# Reading a nanobody interface on pyridoxamine 5-phosphate oxidase

The surface this nanobody covers on Acetobacterium pyridoxamine 5-phosphate oxidase is largely hydrophobic: a patch of strands and loops beside a methionine-rich helical stretch, with a loop lysine offering a charged partner.

Target: MNEVISYLNECGVFFISTVDGAKPKVRPFGFVMDYEGKLCICTSNKKPFFSQIKSNPSVEICSSKGAKWMRLQGNAVVCTTPESQAKALAVMPMLSGMYSVGDGSFEIIAIEDGIADFNTMTGEHHQVTL

Starting nanobody: QVQLQESGGGLVQAGGSLRLSCAASRSIFSVSDFNWYRQPPGMQRELVATITVKDITTYADSVKGRFTISRDRARNTVYLQMNSLKPEDTGVYYCNAKKLDKDSLLISSYWGQGTQVTVSS

Predicted complex (target, then binder):
């Protein structure tokens, strides 16, 4: 868990893929946190991303820096509560410019059953289970 | 193509005052948090003051009660009013804007070129 979140923060940007019917979709993301032992991201429930994960929770995150890269495959599960929303706002205070606890649109998403594969360009590989 | 332009720096006696200005492009002004940083001679750049998109202000301990950050939405300009200046306040002052992208939640950072402030004894 800590290794995956630390790597995503070190990269600064990561990419989350979703399934939209028969089509893949992907977009950059800049927020991740550890909430109660789970890797969590956040979104608005008005975005296509949210509709996509509600229809099919299968997701993959990819990020790279230098000679190292990582893929995390898992299932996106909504875990929105006043507490998880408050934690996200504490982790990234700038979010409060657009979100608030209980505003009806701010969603916290956990990545469950995650398997992270780390690779180097020299062929080293290891796996972390979330 | 210039996103942020500082002005108002100069030479001032200890105990004096200066007001720094940061003119911002319309495209970033209303959607950004603004920061003033300073770089004292031979030292690393340090945060001095912040004003959020919702006009919440914060200050470094070394300047509290002496400096005031504000914004003028009619002129797309952020100010740093510096009172009771000390030789320790000498440095290059930089305006910084941070914009949160609503979709990706990435933060973009924009910097001005800086304006010199020199406080003599």
């Amino acid at each position: 868990m800590n290794e995956v979140i630390s790597y995503l923060n070190e990269c600064g940007v990561f990419f989350i893929s979703t399934v939209d019917g028969a089509k893949p979709k992907v977009r950059p993301f800049g927020f991740v946190m550890d909430y109660e032992g789970k890797l969590c991201i956040c979104t608005s429930n008005k975005k296509p991303f949210f509709s996509q994960i509600k229809s099919n929770p299968s997701v993959e995150i990819c990020s790279s820096k230098g000679a190292k890269w990582m893929r995390l495959q898992g299932n996106a599960v909504v875990c929105t509560t006043p507490e998880s929303q408050a934690k996200a706002l504490a982790v990234m205070p700038m979010l409060s410019g657009m979100y608030s606890v209980g505003d009806g649109s701010f969603e916290i998403i956990a990545i469950e059953d995650g398997i992270a594969d780390f690779n180097t360009m020299t062929g080293e590989h290891h796996q972390v289970t979330l | 193509q210039v996103q942020l332009q500082e002005s108002g720096g100069g030479l001032v006696q200890a105990g004096g005052s200066l007001r720094l200005s940061c003119a911002a492009s319309r495209s970033i002004f209303s959607v950004s948090d603004f920061n003033w940083y300073r770089q004292p001679p031979g030292m690393q750049r340090e945060l001095v003051a912040t004003i959020t998109v919702k006009d919440i202000t914060t200050y470094a301990d070394s300047v509290k009660g002496r400096f005031t950050i504000s914004r003028d939405r009619a002129r797309n300009t952020v100010y740093l009013q510096m009172n009771s200046l000390k030789p320790e306040d000498t440095g290059v002052y930089y305006c910084n804007a941070k914009k949160l992208d609503k979709d990706s939640l990435l933060i973009s950072s924009y910097w001005g070129q800086g304006t010199q402030v020199t406080v003599s004894s």

Numbering runs sequentially along each chain, without an antibody scheme. The binder's CDR3 makes most of the contacts, spanning the target's P28 to F31, K47 and the helical M94, L95 and M98. CDR1 and CDR2 also reach the helical stretch.

All structures and binding changes here come from computation, and none has been measured. Each trial alters the best nanobody so far, called the template.

## 1. Positions 33 and 105

The changes are D to E at position 33 in CDR1 and L to F at position 105 in CDR3. D33 rests on target M94, and L105 on target F31, C42, L95 and M98. Predicted affinity rises, and both changes enter the template.

E33 still meets M94. F105 gives up M98 but adds target F29, T43 and Y99. The ring plausibly fills this site better, though the trial cannot apportion credit between the changes.

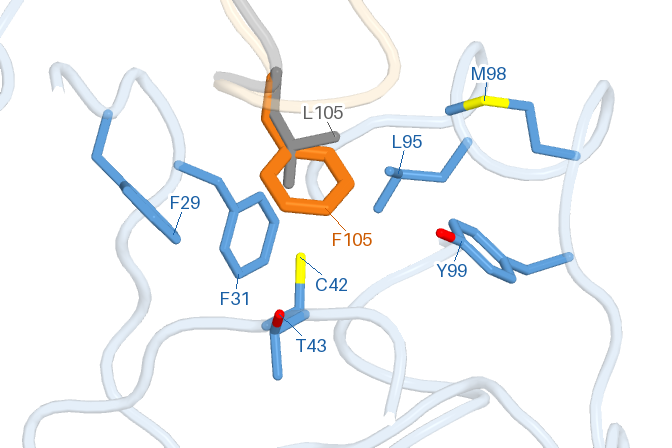
L (gray) to F (orange) at position 105, with target residues including F29, C42 and Y99 in blue. Only one of the repeated predictions is pictured each time, with dashes for its possible hydrogen bonds; the text follows the consensus of the predictions, so the two can differ.

## 2. Positions 106 and 107

This trial pairs L to A at position 106 with I to L at position 107. L106 lies against target V13, F29 and G30, and I107 against target M94. The variant scores far below the template.

It cannot be placed reliably on the target, so its contacts are unknown. Lost hydrophobic packing is a reasonable guess, and either change could contribute.

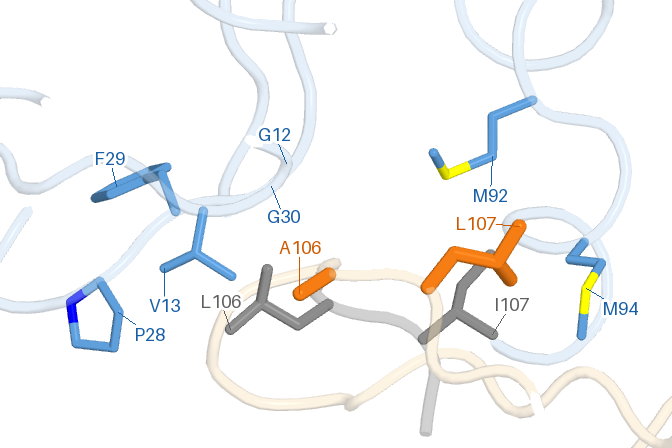
L to A at position 106 and I to L at position 107, with target V13, F29, G30 and M94.

## 3. Position 100

Changing L to K at position 100 replaces a side chain nestled among target M92, M94, L95 and M98. Predicted affinity falls sharply.

No dependable bound arrangement emerges. The likely problem is that lysine's charge must shed water to enter a greasy patch with no countercharge.

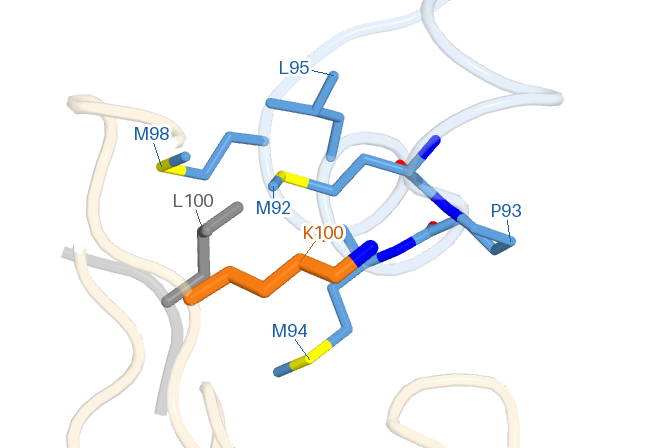
L to K at position 100, overlaid on the template's pose, with target M92, M94, L95 and M98.

## 4. Positions 103 and 104

Here D to Q at position 103 accompanies S to N at position 104. D103 forms a salt bridge with target K47. S104 sits against target P28, and its backbone hydrogen-bonds to that of target G30. The pair is predicted to weaken binding greatly.

The binding geometry is uncertain. Neutral glutamine cannot form the salt bridge, and asparagine may fit poorly beside P28, but these effects are not separated.

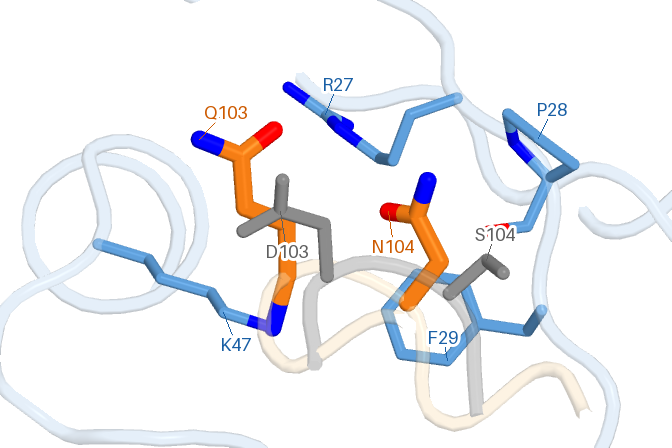
D to Q at position 103 and S to N at position 104, with target P28, F29 and K47.

## 5. Positions 104 and 106

The changes are S to G at position 104 and L to V at position 106. Both original residues meet target G30, with serine also on P28 and leucine on V13 and F29. The result scores far below the template.

There is no trustworthy complex to inspect. Glycine might loosen the loop, while the shorter valine might miss some of leucine's partners.

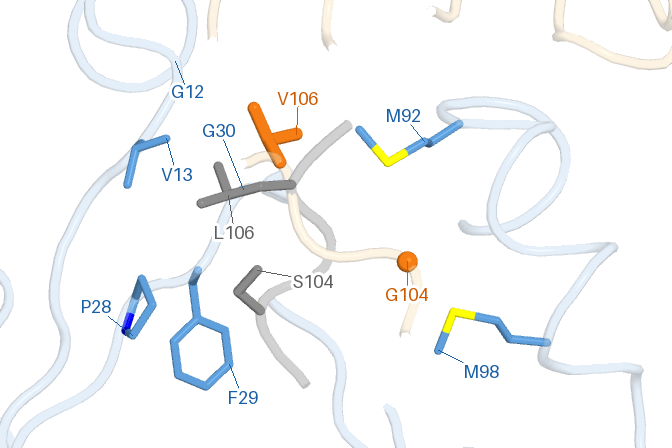
S to G at position 104 and L to V at position 106, with target V13, P28, F29 and G30.

## 6. Position 105

Changing F to Y at position 105 adds a hydroxyl to the ring lying among target F29, F31, C42, T43, L95 and Y99. This is predicted to strengthen binding, and the variant becomes the template.

Y105 keeps that packing except for F31 and forms hydrogen bonds to target K47 and Y99. The site appears to combine hydrophobic walls with polar partners that repay the hydroxyl for leaving water.

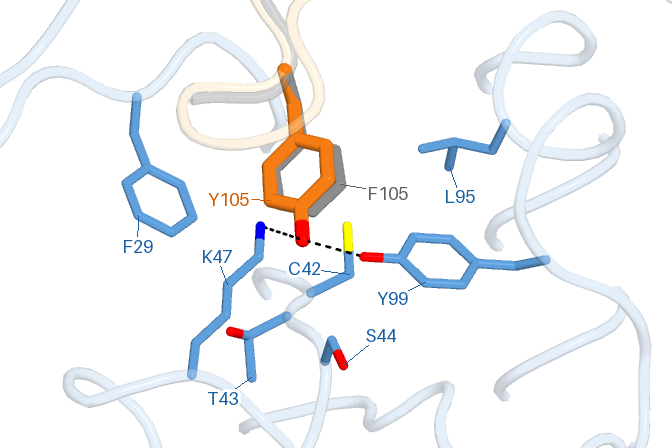
F to Y at position 105, with target F29, C42, K47 and Y99.

## 7. Position 106

Next is L to W at position 106, where leucine covers target V13, F29 and G30. Predicted affinity falls steeply.

Despite its size, tryptophan retains only V13. Binder I107 picks up target M92, and binder D103 trades its salt bridge with target K47 for a backbone hydrogen bond. The rigid ring probably cannot settle where leucine does.

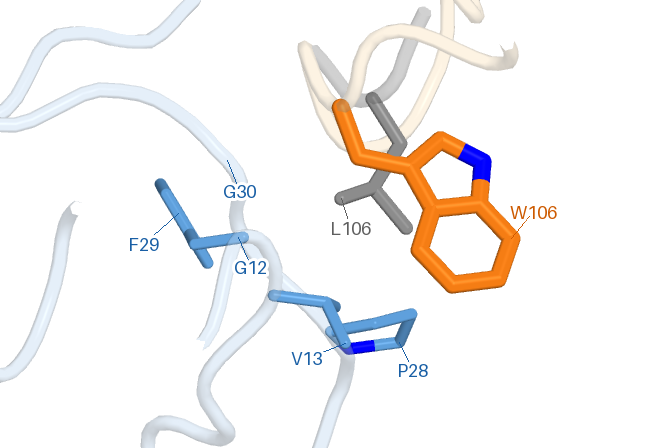
L to W at position 106, with target V13, F29 and G30.

## 8. Positions 104 and 105

This trial combines S to D at position 104 with Y to L at position 105. Serine contacts target P28 and G30, while tyrosine fills its pocket and bonds to target K47 and Y99. The combination scores far below the template.

Its placement is unresolved. Leucine cannot supply the hydroxyl's bonds, and aspartate may bring an unsatisfied charge near P28, so either could be responsible.

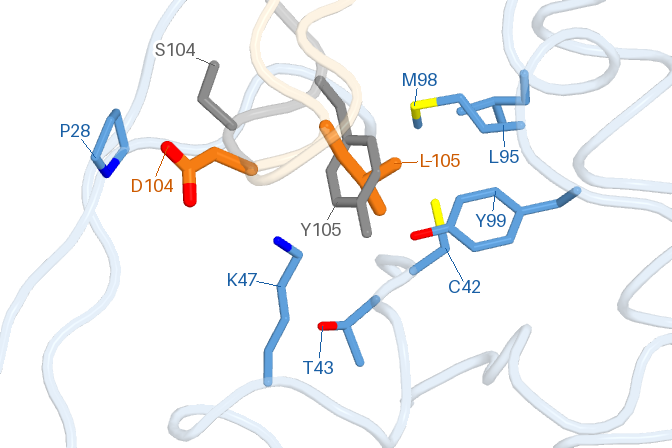
S to D at position 104 and Y to L at position 105, with target P28, K47 and Y99.

## 9. Position 104

On its own, S to G at position 104 removes the side chain from the residue touching target P28 and pairing with G30. Binding is predicted to weaken greatly.

No convincing docked structure results. Glycine could in principle keep the backbone bond, so added flexibility or lost packing is the likelier cause. This change alone could account for trial 5.

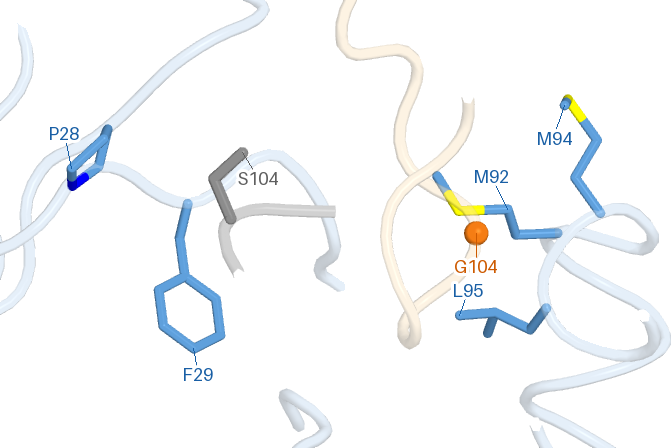
S to G at position 104, superimposed on the template's pose, with target P28, F29 and M94.

## 10. Positions 105 and 108

Here Y to L at position 105 comes with S to E at position 108. Tyrosine bonds to target K47 and Y99 from its pocket, whereas S108 has no lasting target contact. Predicted affinity falls a long way.

L105 touches target F31, L95 and M98, and E108 finds no regular partner. Binder S32 gains target M94, but binder D103 loses its salt bridge. Losing tyrosine seems the main cost, although a charge effect from E108 remains possible.

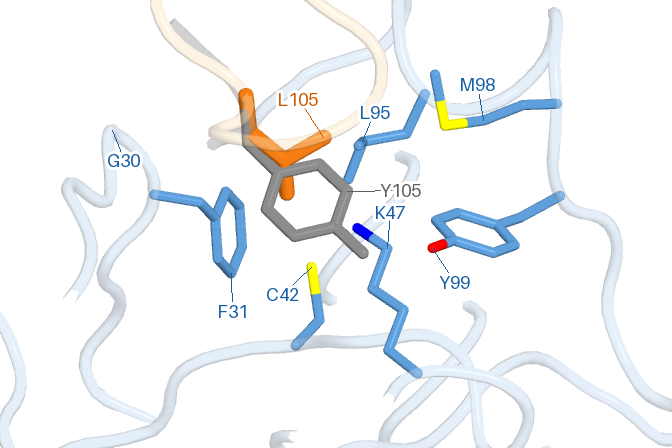
Y to L at position 105, with target F31, K47, L95, M98 and Y99.

## 11. Positions 98 and 104

The changes are K to Y at position 98 and S to D at position 104. K98 leans on target M94, and S104 meets target P28 and G30. This variant scores far below the template.

Its contacts are too uncertain to explain the result. Aspartate also features in trial 8, which makes it a suspect, but neither trial isolates it.

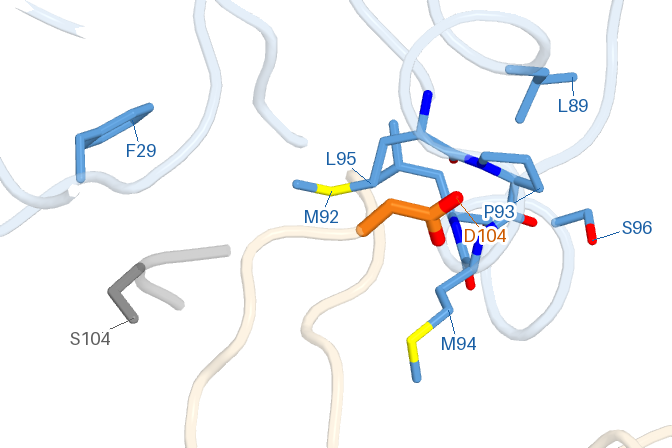
S to D at position 104, laid over the template's pose, with target F29, M92, M94 and L95.

## 12. Positions 104 and 106

Now S to Y at position 104 joins L to T at position 106. The old residues together cover target V13 and P28 through G30. The pair is predicted to weaken binding substantially.

Y104 keeps P28 and the G30 backbone bond, and adds target R27. T106 holds only V13, and binder D103 again loses its salt bridge. The resemblance to trial 7 suggests lost packing at 106 matters, without clearing Y104.

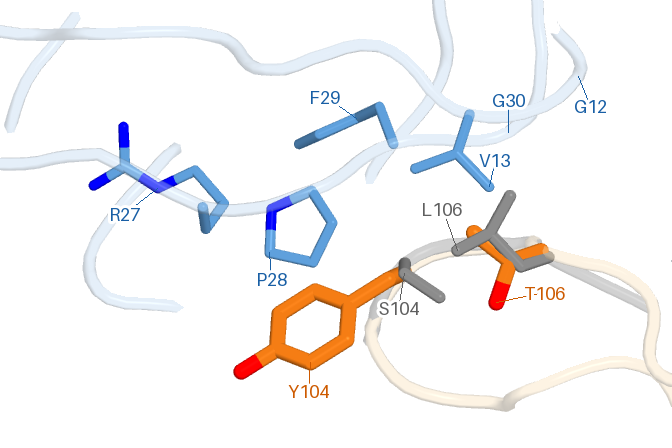
S to Y at position 104 and L to T at position 106, with target V13, R27, P28 and G30.

## 13. Position 106

Changing L to A at position 106 trims the side chain on target V13, F29 and G30 to a methyl group. Predicted affinity falls, though less severely than with tryptophan.

Alanine only grazes V13 and G30, while binder D103 and I107 shift contacts as in trial 7. Leucine's shape seems to matter, with an underfilled site costing less than an ill-fitting ring.

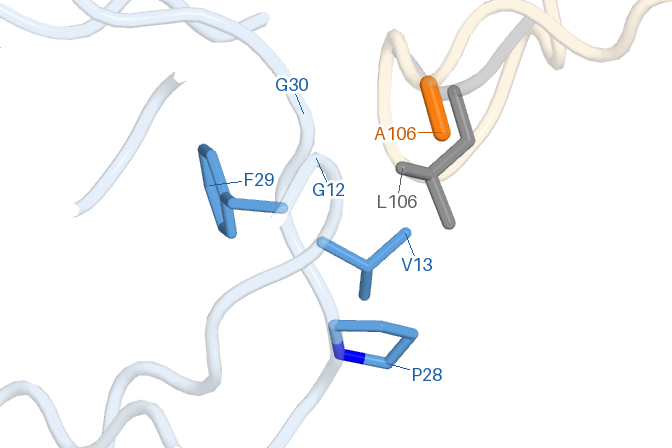
L to A at position 106, with target V13, F29 and G30.

## 14. Positions 54 and 104

This trial makes K to Q at position 54 and S to W at position 104. K54, in CDR2, hydrogen-bonds to the backbone of target S96 and touches G97. S104 adjoins target P28 and G30. The variant scores far below the template.

No clear binding mode appears. Tryptophan may disturb the loop's fit, but the share due to glutamine is unknown.

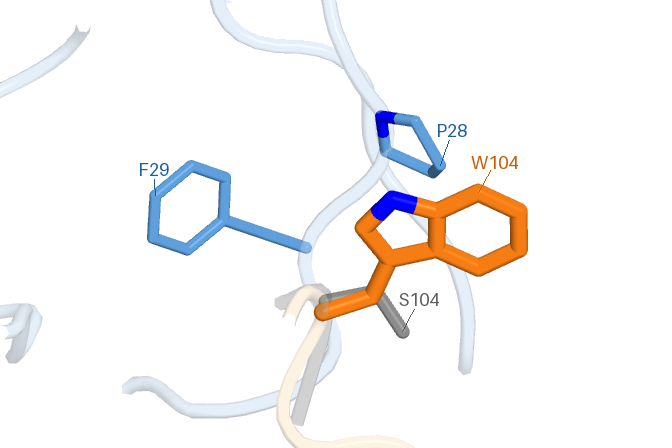
S to W at position 104, with target P28 and F29.

## 15. Position 105

Made alone, Y to L at position 105 replaces the ring that contacts target F29, C42, T43 and L95 and bonds to K47 and Y99. Predicted affinity falls sharply.

Leucine reaches only target F31 and L95. Binder D103 keeps its salt bridge, so the missing ring and hydroxyl probably explain the loss, and could suffice for trials 8 and 10.

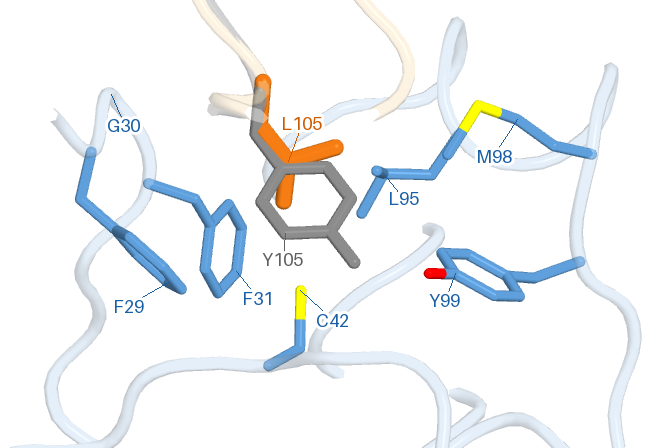
Y to L at position 105, with target F29, F31, L95 and Y99.

## 16. Position 105

With Y to T at position 105, a short hydroxyl-bearing side chain replaces the aromatic one bonded to target K47 and Y99. This is predicted to weaken binding greatly.

The variant has no well-defined position on the target. Threonine is presumably too short to fill the pocket or deliver its hydroxyl to the same partners.

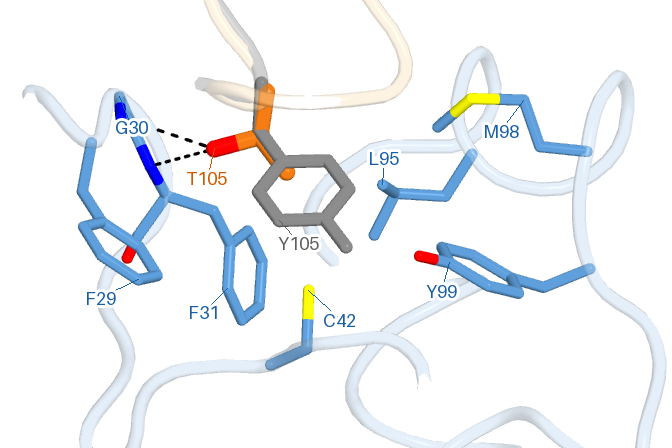
Y to T at position 105, with target F29, C42, L95 and Y99.

## What this target wants

The best design comes from trial 6, carrying D to E at position 33 and L to Y at position 105. It scores far above the start, with moderate confidence in its modelled interface.

Final nanobody: QVQLQESGGGLVQAGGSLRLSCAASRSIFSVSEFNWYRQPPGMQRELVATITVKDITTYADSVKGRFTISRDRARNTVYLQMNSLKPEDTGVYYCNAKKLDKDSYLISSYWGQGTQVTVSS

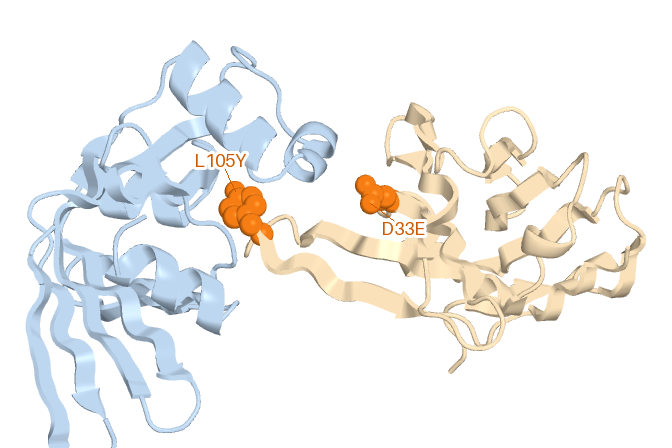
The final complex, with the target pale blue, the binder pale orange and the side chains changed from the start as orange spheres.

The predictions favor a CDR3 anchored by tyrosine at 105, whose ring packs among target F29, C42, T43 and L95 and whose hydroxyl can bond to K47 and Y99. They also favor leucine at 100 against the target's methionines, leucine at 106 over target V13, F29 and G30, and serine at 104 beside target P28.

Binder K54, K98, D103 and I107 supply further contacts, but none is changed alone, so their individual importance is open. The same uncertainty applies to E33, which shows no target contact in the final complex.

The changes to avoid, on these predictions, are lysine at 100, glycine at 104, leucine or threonine at 105, and a much smaller or bulkier side chain at 106. Other replacements at 104 also fare poorly, though always alongside a second change.